# Refining a nanobody against S-adenosylmethionine decarboxylase proenzyme

The target is S-adenosylmethionine decarboxylase proenzyme from the Parcubacteria group.

Target sequence: MKKKFTKTHHIIFDAFDCNKKFLNDEKFILEILFEIPKIIKMRILSGPNLVRDYDKINPGITGFAIIDKSHISIHTFVKTREIYIDVFSCQKFDYQKIKKYLFSKLKVKPEKVETLEIKYPWEK

Starting nanobody, numbered sequentially along the chain: QVQLQESGGGLVQAGGSLRLSCAASGTLFDISYMGWYRQAPGKEREFVAAILSGGLPIYADSVKGRFTISRDNAKNTVYLQMNSLKPEDTAVYYCAVFVKDGRTGEFFQYWGQGTQVTVSS

Co-folded model of the target and the binder:
């Protein structure tokens, strides 16, 4: 047997101090969910789909798309000005292109972003 | 609650053109996007093109430059102009619409029955 695990690629992009109008805009979130698959050259297989949280204290949007053996998720918190974006795939993709797009799209400063490239045991 | 009426599929020679249309009707709804997916025999369904409520068109790389999506907002109808067709474009093409229900605020995605497109070499 191959004792190898499936090679996976996973980036987290969490941004803070975001524009509330962007975080509360369903069309804006849909644009991101449609654009990331294009950037990483993967097909959308299901969705995108959205669910809105109508919590009066901290409303937001959750969006999801299934792509080639992979997924993209977005979650926003409007009042606290946060967005959490995950891109996971079994196919290699260019993390820097995604980061560049998201910085430009969200218009956020680098010091307001936490980005993490997940390292799995077979990569160390 | 939403009905989709697709038309325009058929058999065409490679290099030819077809125009698909899909009319959405039903109860009151707020359309977030309308679009097209396709599924070839033995393959996964894949995204082809969509048009967002503001008019922004989005294309899969495999069809960019050959296919054009457009929308008649008054009729809630989406069109897919397919030019320079190739045998690999052979598939069942499904219309999809993503809507927000005006009464409940919930989101739904509705699918058409599909229309066959066959491109012969």
């Amino acid at each position: 047997m191959k004792k190898k695990f499936t090679k996976t690629h996973h980036i987290i992009f969490d941004a803070f101090d975001c524009n509330k109008k962007f975080l509360n805009d369903e069309k804006f979130i849909l644009e991101i969910l449609f654009e990331i698959p294009k950037i990483i050259k993967m097909r959308i297989l299901s969705g995108p789909n959205l669910v809105r949280d109508y919590d009066k204290i901290n409303p937001g949007i959750t969006g999801f798309a299934i792509i080639d053996k992979s997924h993209i998720s977005i979650h926003t918190f409007v009042k606290t000005r946060e967005i959490y974006i995950d891109v996971f795939s079994c196919q290699k993709f260019d993390y820097q292109k995604i980061k560049k797009y998201l910085f430009s799209k969200l218009k956020v400063k680098p010091e307001k972003v936490e980005t993490l490239e997940i390292k799995y045991p077979w990569e160390k | 609650q939403v009905q989709l009426q697709e038309s325009g599929g058929g058999l065409v020679q490679a290099g030819g053109s077809l125009r698909l249309s899909c009319a959405a009707s039903g109860t009151l709804f707020d359309i977030s996007y309308m679009g097209w997916y396709r599924q070839a025999p033995g393959k996964e369904r894949e995204f082809v093109a969509a048009i967002l409520s503001g008019g922004l068109p989005i294309y899969a790389d495999s069809v960019k430059g050959r296919f054009t999506i457009s929308r008649d907002n008054a009729k809630n109808t989406v069109y897919l102009q397919m030019n320079s067709l190739k045998p690999e474009d052979t598939a069942v093409y499904y219309c999809a619409v993503f809507v927000k229900d005006g009464r409940t605020g919930e989101f739904f995605q509705y699918w058409g029955q599909g229309t066959q497109v066959t491109v012969s070499s």

All structures and binding effects described here are computed predictions, and none has been measured.

## CDR3 and the target strand

The first variant carries E106Q in CDR3, where the binder's Glu106 has no steady contact with the target. Predicted affinity rises. Gln106 forms a hydrogen bond to the backbone of Arg52, on a strand of the target. Glutamine is about the size of glutamate, but its amide can donate a hydrogen bond, which probably accounts for the gain. E106Q is carried forward.

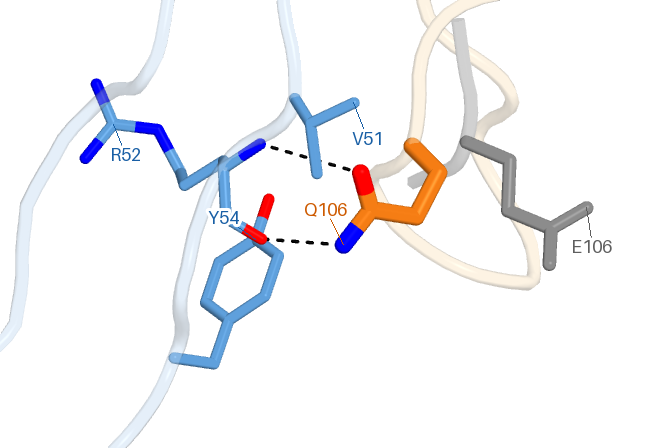
E106Q beside target Val51, Arg52 and Tyr54, with the old side chain in gray, the new one in orange and target residues in blue. Each close-up shows one of several predicted models, with close polar atoms joined by dashes; only those that persist from model to model count as bonds in the text.

F107Y adds a hydroxyl to the next CDR3 residue, Phe107, which rests against target Glu26 and Leu50. Predicted affinity falls sharply relative to the best design so far. The variant cannot be placed reliably on the target, so there are no new contacts to interpret. The hydroxyl may be hard to accommodate without disturbing its neighbors. Phe107 stays.

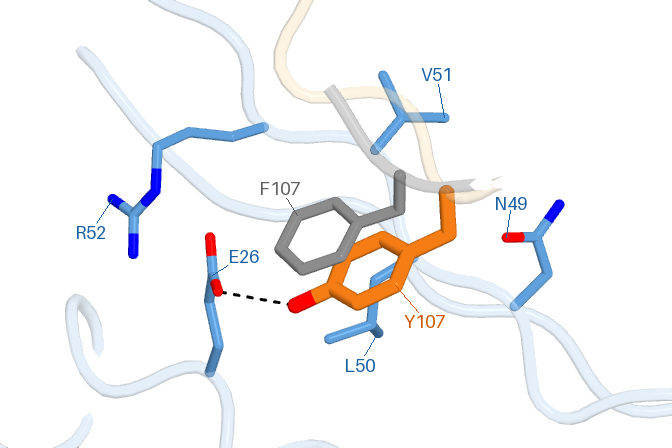
F107Y with target Glu26, Asn49, Leu50, Val51 and Arg52.

S32E/F98W changes two loops. Ser32 in CDR1 only grazes target Leu30, while Phe98 in CDR3 lies against target Leu30, Asn49 and Leu50. This variant is expected to be a far weaker binder, and its position on the target is uncertain. A charge beside the nonpolar Leu30 could be costly, as could a bulkier ring at position 98, but the two effects cannot be separated. Neither mutation is kept.

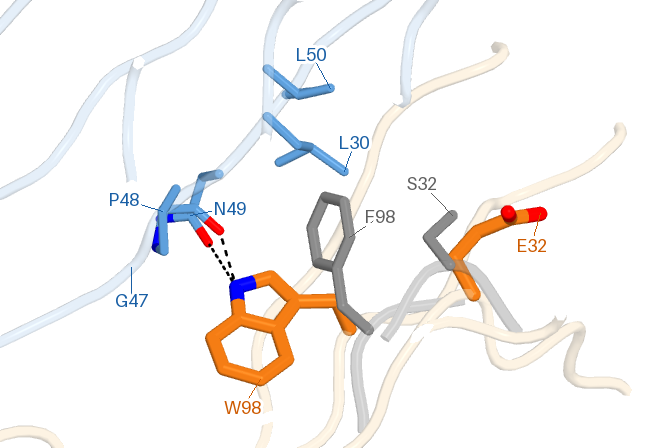
S32E/F98W with target Leu30 and Gly47 through Leu50.

Q109E puts a negative charge on CDR3 residue Gln109, which makes only glancing contact with target Gly47 and Asn49. Predicted affinity decreases greatly, and no dependable binding arrangement emerges. The light original contacts do not explain so large a loss. Gln109 is retained.

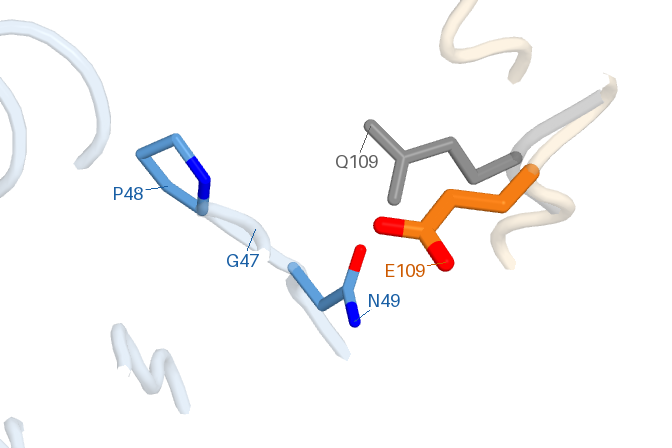
Q109E, overlaid on the earlier design's pose, with target Gly47, Pro48 and Asn49.

## CDR1 and CDR2 beside target Phe34

Y33I replaces a CDR1 tyrosine that leans on the target's helical residues Leu30 and Phe34 and hydrogen-bonds to the backbone of target Pro48. The mutation is expected to reduce affinity severely, leaving no well-defined complex. Tyrosine probably suits this spot because its ring covers nonpolar surface while its hydroxyl reaches the adjoining loop. The shorter, wholly nonpolar isoleucine cannot do both, and Tyr33 stays.

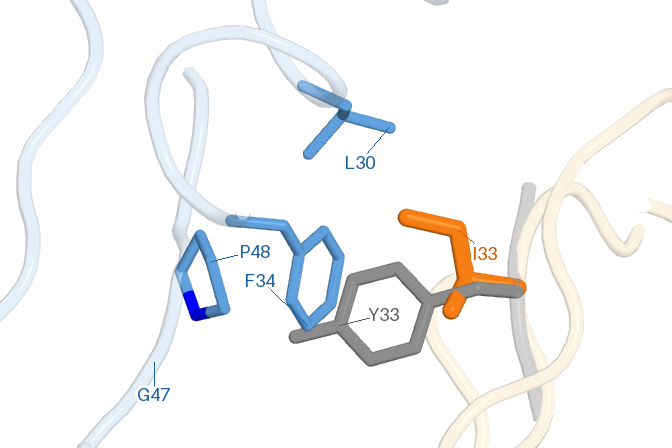
Y33I, overlaid on the earlier design's pose, with target Leu30, Phe34, Gly47 and Pro48.

L52V/Q106M shortens Leu52 in CDR2, which touches target Phe34, and replaces Gln106, which bonds to the backbone of target Arg52. Predicted affinity falls steeply, and the binder has no reliable placement. Valine may not reach Phe34, and methionine lacks glutamine's hydrogen-bond donor. Either or both could be responsible, and both are discarded.

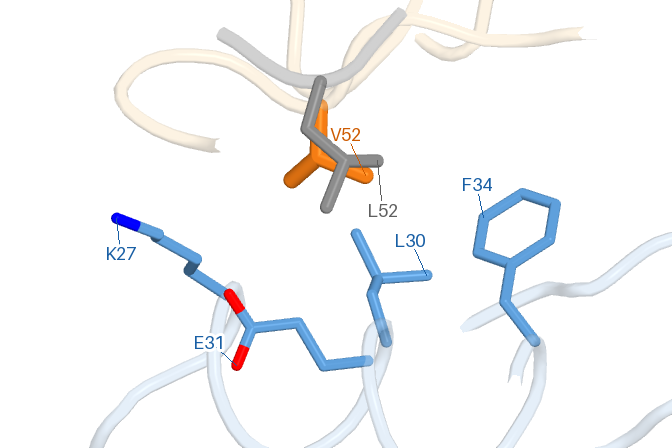
The L52V mutation with target Lys27, Leu30, Glu31 and Phe34.

## Along the CDR3 loop

G102L gives a side chain to Gly102, a CDR3 residue with no lasting target contact. Predicted affinity increases. Leu102 has no lasting contact either, so the contacts do not explain the gain. One possibility is that replacing a flexible glycine restricts the loop to shapes suited to binding. G102L joins E106Q in the best design so far.

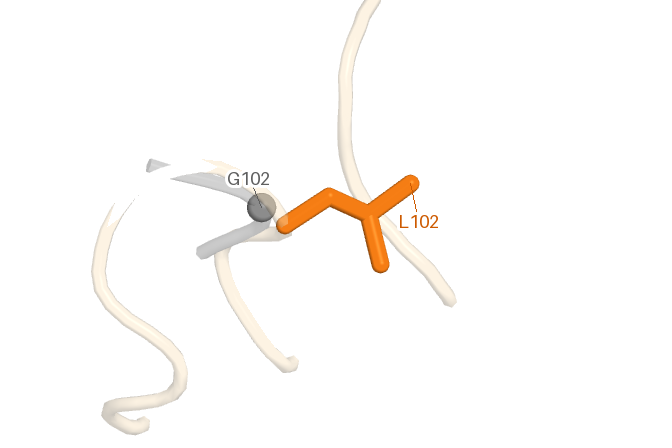
G102L, with no target residue close enough to be drawn.

F107Y is now tested with Leu102 present, while the binder's Phe107 still sits against target Glu26 and Leu50. The variant is expected to be a weaker binder. Tyr107 keeps those partners and also touches and hydrogen-bonds to target Arg52, but the binder's Lys100 loses its packing and salt bridge with target Glu26. The new bond appears not to repay that loss, which shows why the neighbors of a mutation need checking too. Tyrosine fares worse in both backgrounds, and Phe107 remains.

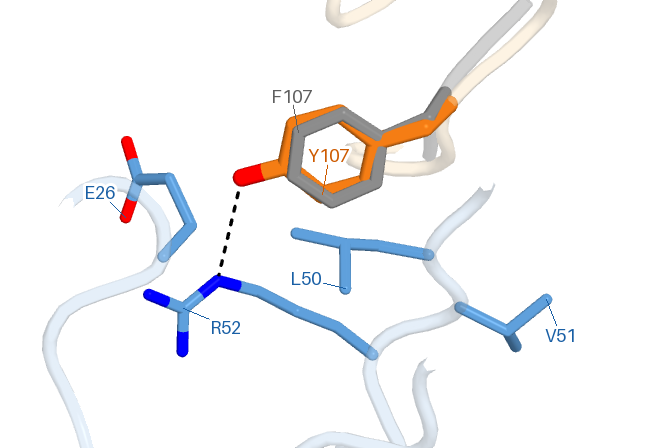
F107Y with target Glu26, Leu50, Val51 and Arg52.

F98P puts proline in place of the CDR3 ring that contacts Asn49 and Leu50 on the target strand. A large decrease in predicted affinity follows, with no trustworthy model of the complex. Proline removes much of the side chain's reach, constrains the backbone and lacks a backbone NH, so it may both leave a gap and distort the base of CDR3. The mutation is dropped.

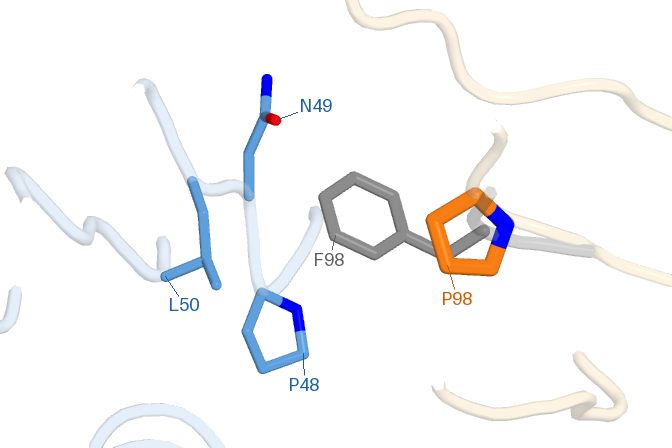
F98P, overlaid on the earlier design's pose, with target Pro48, Asn49 and Leu50.

## The target's helical face

I58Y enlarges Ile58, a CDR2 residue in contact with target Phe34. This mutation is expected to enhance affinity. Tyr58 has the same partner and shows no new hydrogen bond in this variant. Its broad aromatic ring plausibly covers Phe34 better than a branched aliphatic side chain does. I58Y is carried forward.

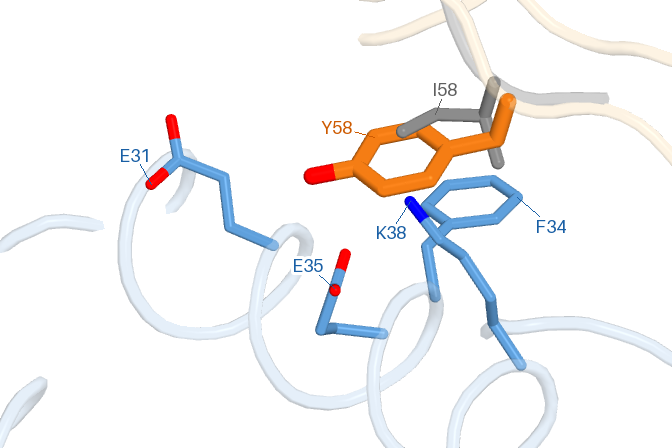
I58Y with target Glu31, Phe34, Glu35 and Lys38.

A50Y brings a tyrosine to another CDR2 position, where Ala50 also touches target Phe34. Predicted affinity falls far below that of the best design so far, and the binding geometry becomes uncertain. Since alanine's methyl group already reaches Phe34, there is probably no room for a ring. Positions that share a target partner can thus need very different sizes. Ala50 stays.

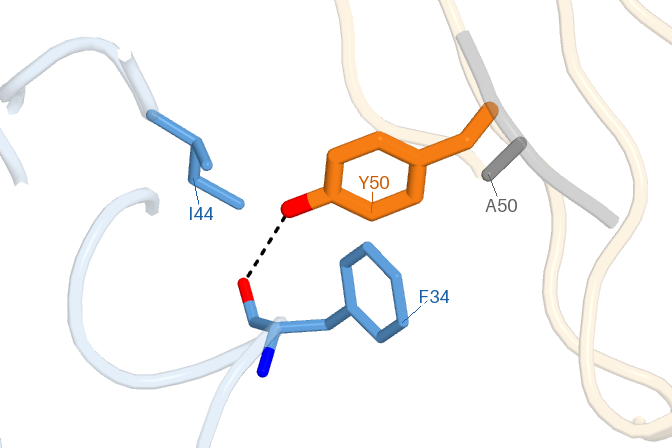
A50Y with target Phe34 and Ile44.

L56K/F98L alters Leu56 in CDR2, which lies against target Glu31, and Phe98 in CDR3, which meets target Asn49 and Leu50. Predicted affinity rises. Lys56 forms a salt bridge with target Glu35, while Leu98 keeps the Asn49 contact and trades Leu50 for Leu30. Elsewhere, the binder's Tyr58 gains a hydrogen bond to target Glu35, and its Tyr33 gains one to the backbone of target Gly47.

Lysine seems a better match than leucine for this acidic patch. At position 98, leucine may preserve nonpolar contact without tryptophan's bulk or proline's backbone constraint. Neither mutation is tested alone, so the gain belongs to the pair, and both are kept.

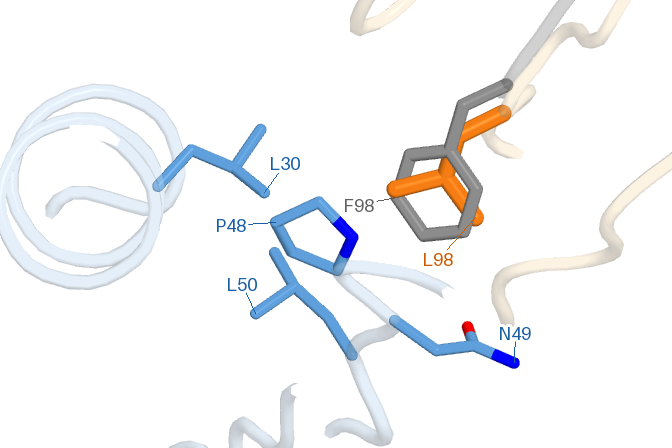
The F98L mutation with target Leu30, Pro48, Asn49 and Leu50.

Y33I/A50P changes CDR1 and CDR2 together. The binder's Tyr33 now contacts target Leu30, Phe34 and Pro48 and bonds to the backbone of Gly47 and Pro48, while its Ala50 touches target Phe34. The pair is expected to reduce affinity greatly, and no convincing complex is obtained. Y33I alone was very damaging in an earlier background and may be enough to explain this result. Proline could add strain, but its separate effect is unknown. Neither mutation is adopted.

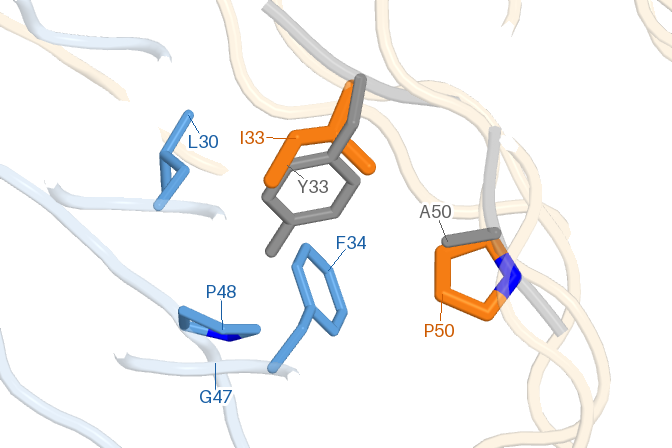
Y33I/A50P with target Leu30, Phe34, Gly47 and Pro48.

## Around target Arg52 and Glu35

Q106R places a long, positively charged side chain in CDR3, where Gln106 hydrogen-bonds to the backbone of target Arg52. Predicted affinity decreases. Arg106 holds no steady contact with the target. Although arginine can donate hydrogen bonds, it may be too long for this one or be repelled by Arg52. Neither glutamate nor arginine makes the bond, which suggests that a neutral amide fits best. Gln106 is retained.

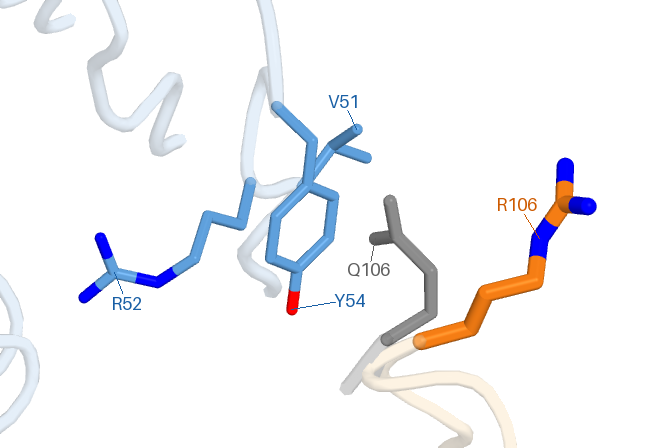
Q106R with target Val51, Arg52 and Tyr54.

Y58L exchanges the CDR2 tyrosine, which contacts target Phe34 and Glu35 and hydrogen-bonds to the latter, for leucine. The result is expected to be a weaker binder. Leu58 still touches Phe34 but loses Glu35, and a new contact between the binder's Leu52 and target Glu31 does not compensate. Tyrosine outperforms both isoleucine and leucine here, probably because it offers a broad ring and a hydroxyl able to reach the acid. Tyr58 stays.

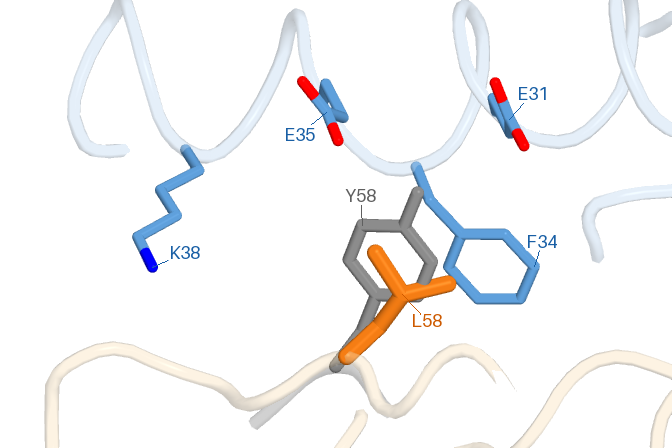
Y58L with target Glu31, Phe34, Glu35 and Lys38.

## The whole interface

The best design overall carries L56K/I58Y/F98L/G102L/E106Q. It is expected to be a far stronger binder than the starting nanobody, and its interface is predicted with confidence.

Final sequence: QVQLQESGGGLVQAGGSLRLSCAASGTLFDISYMGWYRQAPGKEREFVAAILSGGKPYYADSVKGRFTISRDNAKNTVYLQMNSLKPEDTAVYYCAVLVKDLRTGQFFQYWGQGTQVTVSS

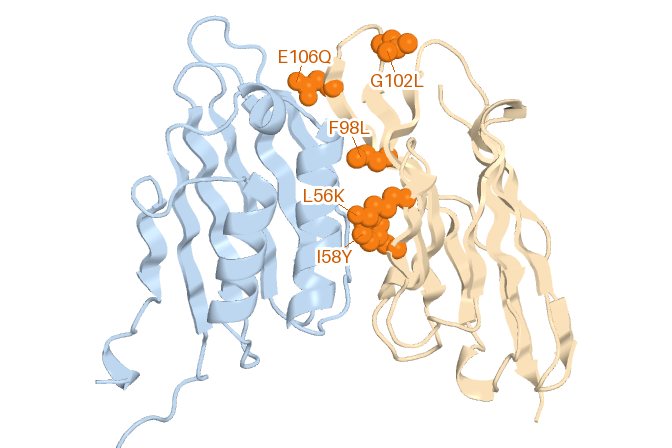
The final complex, with the target in pale blue, the binder in pale orange and the side chains that differ from the start as orange spheres.

The predictions favor a binder that covers target Leu30 and Phe34 with carefully sized side chains: a small alanine at position 50, leucines at 52 and 98, and tyrosines at 33 and 58. The evidence for the leucines comes from paired mutations. Both tyrosines combine packing with hydrogen bonding, Tyr33 to the target's Gly47 and Pro48 backbone and Tyr58 to target Glu35, which also pairs with a positive charge at binder position 56.

In CDR3, they favor a neutral amide at 106 for the backbone of target Arg52, phenylalanine at 107 with the Lys100 salt bridge to target Glu26 intact, and leucine over glycine at 102. The binder's framework residues Tyr37, Glu44, Glu46 and Phe47 engage the target loop from Arg43 to Gly47, although no variant tests them.

The predictions argue against removing the tyrosines at 33 and 58, adding bulk at 50, placing proline at 98, adding a hydroxyl at 107, or putting a charge at 106 or an acid at 109. The combinations S32E/F98W, L52V/Q106M and Y33I/A50P are also strongly disfavored.